User: The target is the bacterial DNA polymerase III subunit epsilon: MAIEYAVDTETTGLEVSDGDRIIEISFTEITRDPNPRTFHSYFNPGDQQVNPEAFEVHGLSNEFLADKPSFADTIPAILEFLDETGDEEVSLVIHNAPFDMGFIELECEEAGTPFPKKYKIIDTLKLAIKAFPGSRHSLDALCTRFNIDRTKRTKHGAQVDTELLAAVYLAWFGQKGLELQVSESGEDADEKVTLGAMNTIQVPLDQAAAIANPPAESWAKFFAKPAA
The starting design is an 81-residue minibinder: QSEEVRFLKQLLMRAMVLMNILENRFFEVKADDEMDAEEKAQDLAELNEALLHLENAMEALKEELEAAKEEDRRRRRRRRR

Predicted starting complex, target first:
Amino acid sequence: MAIEYAVDTETTGLEVSDGDRIIEISFTEITRDPNPRTFHSYFNPGDQQVNPEAFEVHGLSNEFLADKPSFADTIPAILEFLDETGDEEVSLVIHNAPFDMGFIELECEEAGTPFPKKYKIIDTLKLAIKAFPGSRHSLDALCTRFNIDRTKRTKHGAQVDTELLAAVYLAWFGQKGLELQVSESGEDADEKVTLGAMNTIQVPLDQAAAIANPPAESWAKFFAKPAA
Amino acid sequence: QSEEVRFLKQLLMRAMVLMNILENRFFEVKADDEMDAEEKAQDLAELNEALLHLENAMEALKEELEAAKEEDRRRRRRRRR
């Protein structure tokens, strides 16, 4: 018997080893029960400033985070939440799990409270790559594949993303679906997207590279690489 | 950290921003009930293909970044001898 939580974090940047820190975490129970257990918090990253590119993705400013608790001070509440159900085995369901777990594990270790090893880690990105080769594997792509309404994602953040991931996981592996809690606003909840009739789109990767990389001359080798 | 590692990290972060922008544009088009149906279908198809190419490029960037980090570790171990 296992209880499963969808987990997502937002961070100041890409690398916890570079000093980047968690600034938001969410846990959402993956269940058909209309009242899933949830935990959600924002964190003050301390001296680490939010990277401008990260801010563009999640919208969490240093000013907003300044009065939030530290991640370290919140670890006991997180562990209490995860262990509150007693004897049940806990699984953490995470899209691209090495990213989030790298942050969680290092920050817990630095706080003197190593993250417990007893939780099973399920990486939905790895599962999607194996199950749907040649397709997109982002959370948004999975929402489209399983007809999950992502209108709520106009409020980007860990909480909405765990709700979406929970809905995707149930549709994918449960076949019964959550009562579409994430798609309640959903005018398009049942819409099917057909990908088999796609035309080749020309969003020039050199233009994408120019936007993503100020010294663009070495960008092309990373985006023009032939299919291996 | 070598300059190559820093550069690759910056590229990957920029690619993440672009991916986020294109994904939001895909959803905006999908949700637009006033858009012509043929134009909508064409734009969604174009956005999906662009997102697929970007996802493949980000995977290549991640692989290159890991290789550069490993080379830096080997270089540092030799210099400490």
How does it sit?

Expert: A structure prediction model supplies every structure and binding outcome here; none is measured. On the binder's first helix, K9 forms a salt bridge with target D18, while L12, M13 and M16 gather around target L14. Further along, E23 hydrogen-bonds to target S138 and F27 rests against target R150. On the second helix, N48, L51, L52 and E55 surround target R136.

User: What does N48L+H53T do?

Expert: Predicted binding is greatly reduced. Leucine cannot reproduce N48's hydrogen bond to target R136, while H53 has no consistent partner to lose. The variant has no reliable placement, so blaming that bond is an inference.

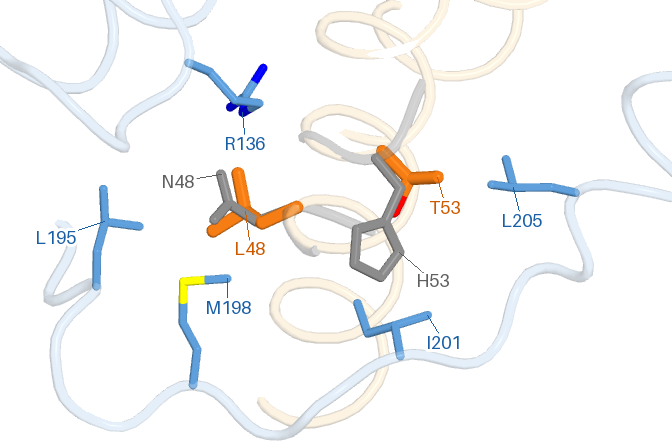
N48L+H53T overlaid on the earlier pose near target R136 and I201, with old side chains gray, new ones orange and target residues blue. Throughout, dashed lines are the polar contacts of just the one model drawn; some don't hold up in repeat predictions, and the text doesn't count them.

User: And F7H+E55L?

Expert: This is a much poorer predicted binder, and cannot be placed reliably. F7 makes no lasting contact, but E55 hydrogen-bonds to target H137 and the backbone of H137 and S138. Leucine's inability to do so probably matters.

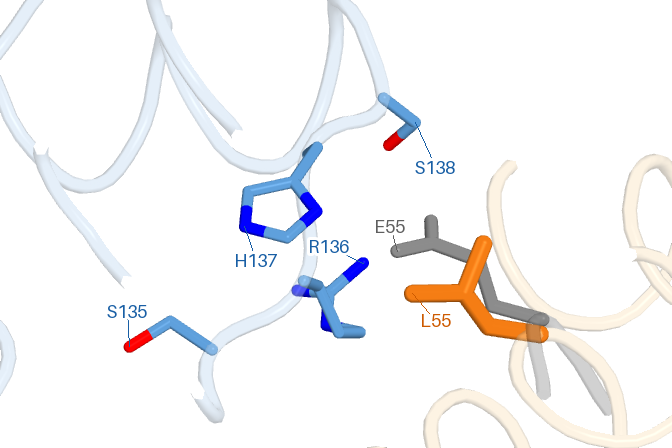
E55L overlaid on the earlier pose beside target R136, H137 and S138.

User: What about A15M+N48Q?

Expert: Computed binding goes down. Position 15 engages nothing consistently either way, and the longer glutamine only grazes target R136. The binder shifts, bringing F26 against target T144, which apparently does not compensate for the lost hydrogen bond.

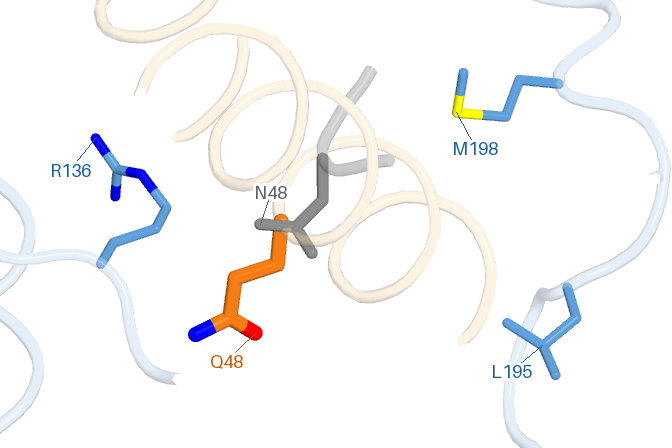
N48Q near target R136, L195 and M198.

User: How does E46I fare?

Expert: Predicted binding is essentially unchanged. Neither side chain has a regular target partner, although the binder again shifts and F26 meets target T144.

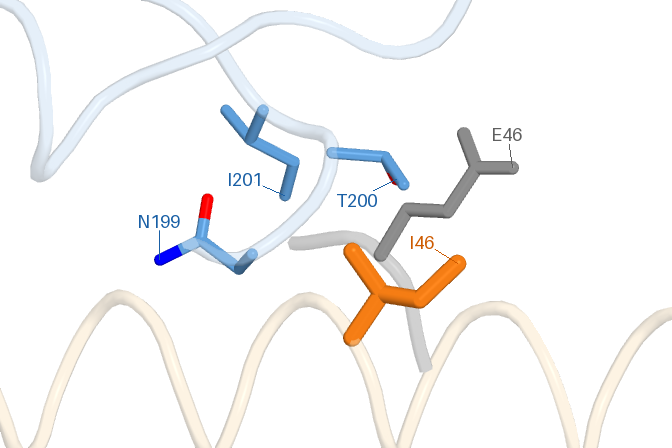
E46I near target N199, T200 and I201.

User: And F7M+N48D?

Expert: Computed binding stays about level. In a shifted pose, M7 brushes target L205, and D48 replaces the hydrogen bond to target R136 with a salt bridge. Aspartate has asparagine's length, which plausibly preserves the pairing.

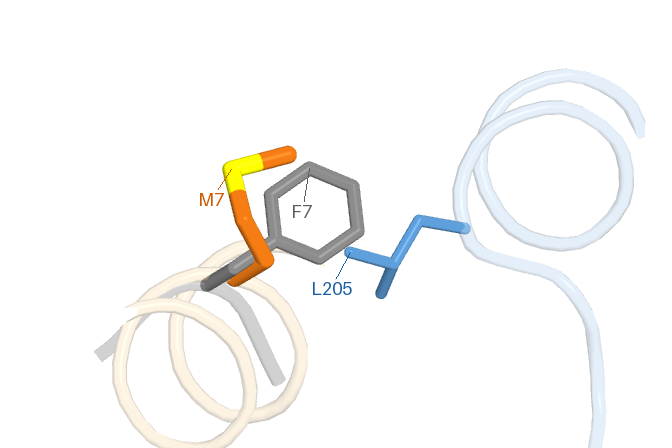
F7M beside target L205, with the old binder overlaid on the new pose.

User: What does N48M do alone?

Expert: Predicted binding is sharply reduced, leaving no dependable pose. This substitution isolates position 48. Together with the leucine, glutamine and aspartate variants, it suggests that target R136 needs a short, polar partner there.

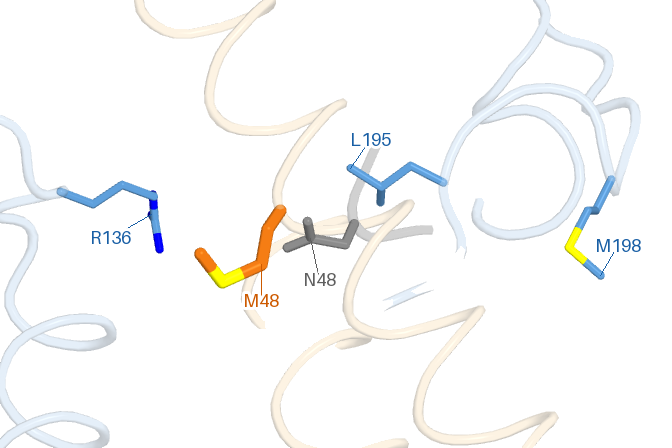
N48M near target R136, L195 and M198.

User: What about D33G+L51S?

Expert: It is a poorer predicted binder. Loop position 33 has no stable contact before or after, and S51 still lies against target R136 as the pose moves. Serine's smaller surface or glycine's flexibility could be responsible; the contacts don't settle it.

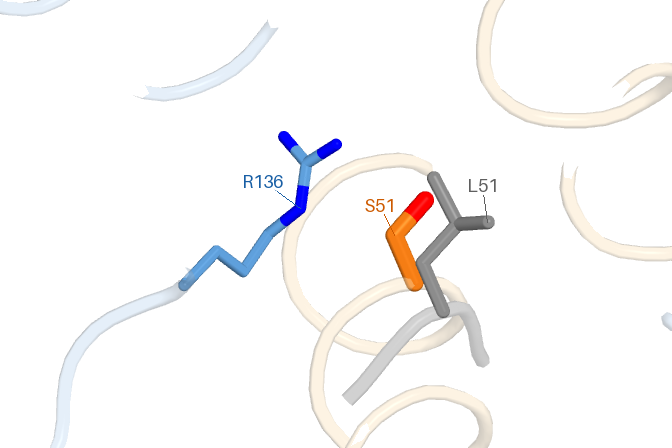
L51S beside target R136.

User: And N20H?

Expert: Predicted binding is improved, making this the best design so far. N20 only skims target E56, V57 and H156, whereas histidine settles against V57 in an adjusted pose. Its larger ring probably fills that space better.

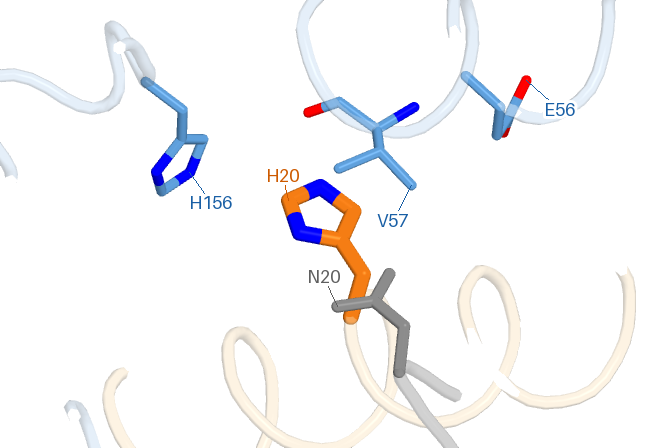
N20H near target E56, V57 and H156.

User: Starting from that design, what does L18R+H20N do?

Expert: Computed binding goes down, so H20 stays. The reversion gives up firm contact with target V57. L18 lies against target W219 and F223; arginine keeps F223 and hydrogen-bonds to target N213's backbone, but loses W219. Either loss could contribute.

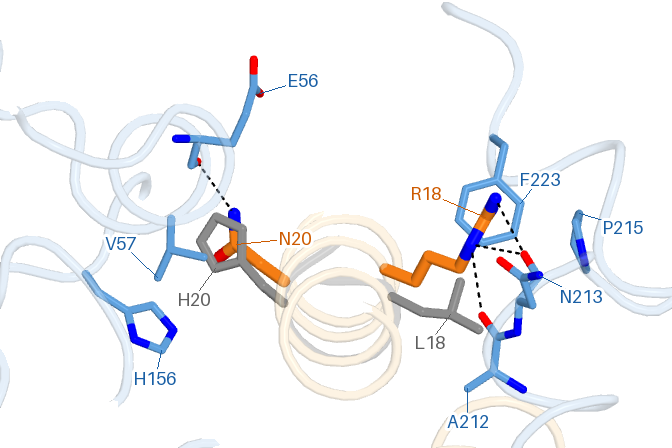
L18R+H20N near target V57, N213 and F223.

User: How about H53E+E59Y?

Expert: This is a better predicted binder, and both substitutions carry forward. Position 53 loses contact with target I211, while the previously unengaged position 59 gains a hydrogen bond to target H137. The pose shifts, and E55 loses its bond to target S138's backbone. Tyrosine's reach may help, but neither substitution is tested alone.

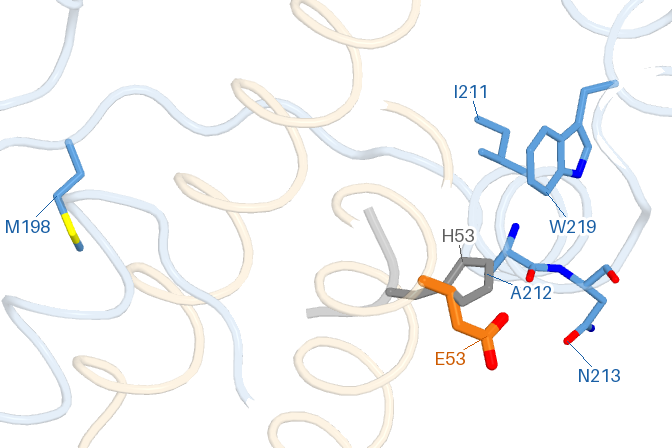
H53E near target I211 and W219.

User: And F27L+E55R?

Expert: Computed binding goes down steeply, with no trustworthy placement. F27 normally rests on target R150 and T151, and E55 bonds to target H137. Arginine would also bring positive charge beside target R136. Both variants replacing E55 suggest that it matters, though neither isolates it.

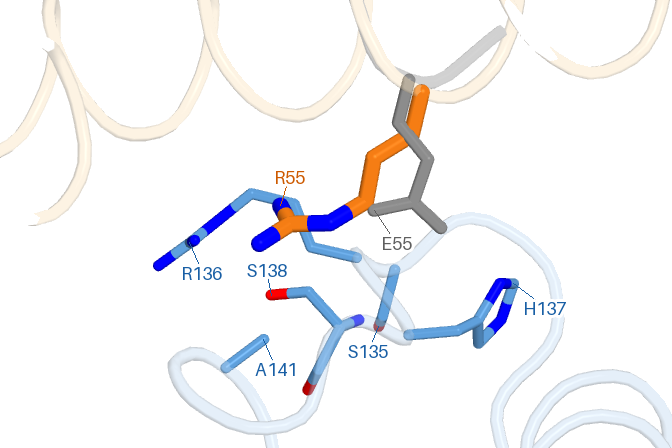
E55R overlaid on the earlier pose beside target R136, H137 and S138.

User: What happens with K9D+F26Y?

Expert: The variant is a far poorer predicted binder. D9 loses lysine's salt bridge to target D18 and sits near the similarly negative target E15, making repulsion a likely contributor. Position 26 remains marginal, but the binder moves and L52 leaves target S135.

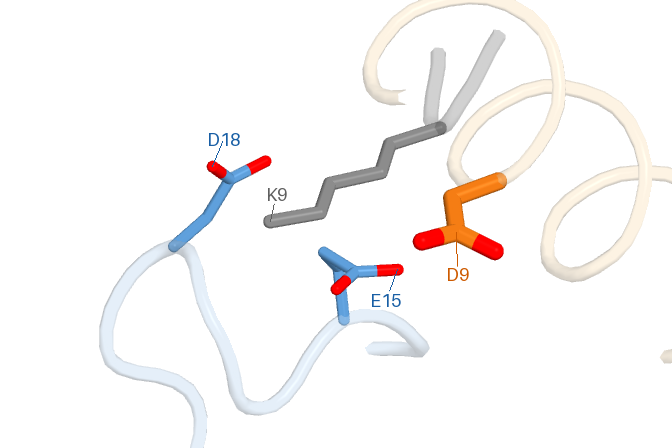
K9D beside target E15 and D18.

User: And L12R+I21R?

Expert: Computed binding goes up, and this becomes the best design so far. R12 keeps leucine's contact with target L14 and adds a salt bridge to target E15. Position 21, formerly without a steady partner, pairs with target E56 and lies against target F223. H20 also gains a hydrogen bond to target E56's backbone. Arginine's long stem and charged tip seem suited to both sites, though their separate contributions are unknown.

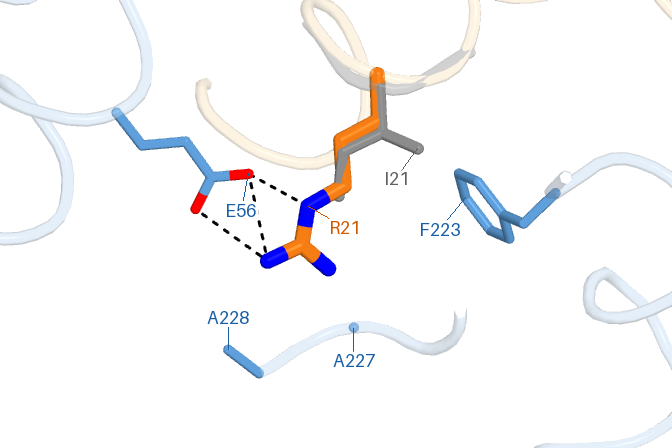
I21R near target E56 and F223, with the old binder overlaid on the new pose.

User: What about L47I+N56V?

Expert: Predicted binding is reduced. Position 47 still touches target F222, and valine meets target V203 more fully than asparagine does. H20 loses some contact with target E56, but the contacts offer no clear explanation.

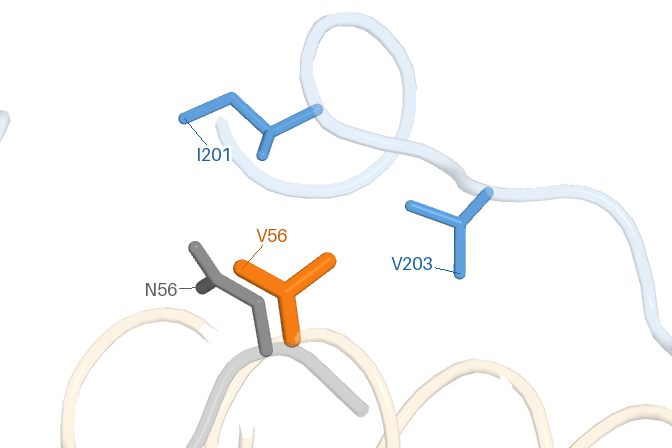
N56V beside target I201 and V203.

User: How does L51K+E53Y do?

Expert: It is a much poorer predicted binder. Position 53 trades a glancing contact with target I211 for target I201, V203 and W219. K51 forms a salt bridge with target D140 but puts positive charge against target R136, where leucine is neutral. The binder shifts, and L18 leaves target P214 and W219. These costs may outweigh the new contacts.

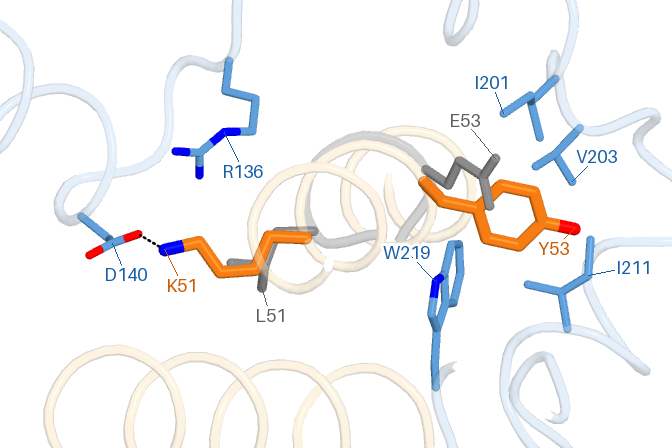
L51K+E53Y near target R136, D140, I201, V203 and W219.

User: And H20I+E23D?

Expert: Predicted binding is strongly reduced. Isoleucine keeps contact with target V57 but loses histidine's hydrogen bond to target E56's backbone. The shorter D23 exchanges a hydrogen bond to target S138 for a salt bridge with target R136, and M13 and M16 lose contacts too. Either substitution could be unsettling the first helix's fit.

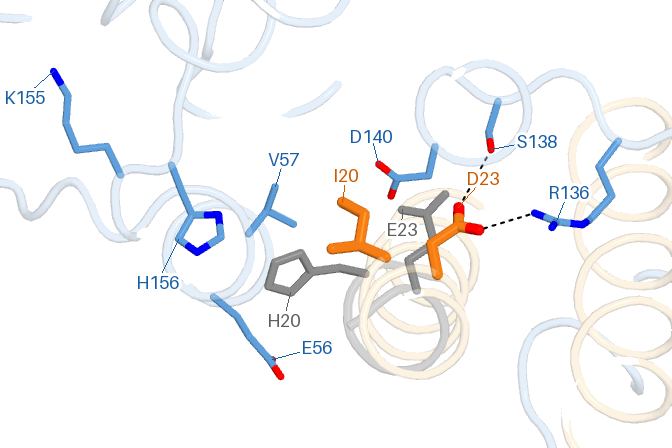
H20I+E23D near target E56, V57, R136 and S138.

User: What does V17R+E28L do?

Expert: Computed binding is about the same, and neither substitution is kept. Like valine, R17 lies against target E53 and E56, without forming a salt bridge. Position 28 stays unengaged.

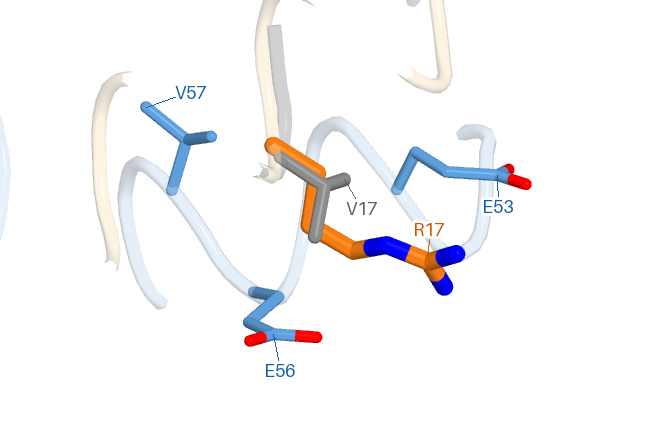
V17R near target E53, E56 and V57.

User: Which design is best overall?

Expert: The one carrying L12R+N20H+I21R+H53E+E59Y is a far better predicted binder than the start, with a confidently modelled interface.
Its sequence is: QSEEVRFLKQLRMRAMVLMHRLENRFFEVKADDEMDAEEKAQDLAELNEALLELENAMYALKEELEAAKEEDRRRRRRRRR

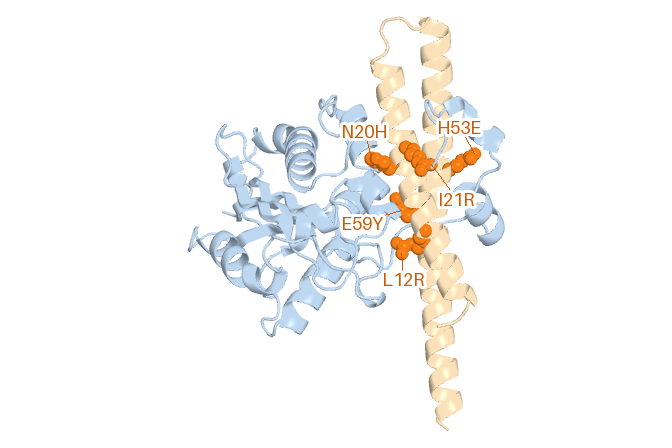
The final complex, with the target pale blue, the binder pale orange and side chains that differ from the start as orange spheres.

User: What does this target want from a binder?

Expert: The predictions favor long, positive side chains at binder positions 9, 12 and 21, facing target D18, E15 and E56, and histidine at 20 against target E56 and V57. Nonpolar residues support them: M13 and M16 on target L14, and L18 and L22 on target W219.

Around target R136 and H137, they favor asparagine or aspartate at 48 and, on evidence from paired substitutions, leucine at 51, glutamate at 55 and tyrosine at 59, with E23 reaching target S138. They disfavor longer or nonpolar residues at 48, and probably negative charge at 9 or positive charge at 51 and 55. Extra contacts can fail to improve predicted binding when existing ones are lost in exchange.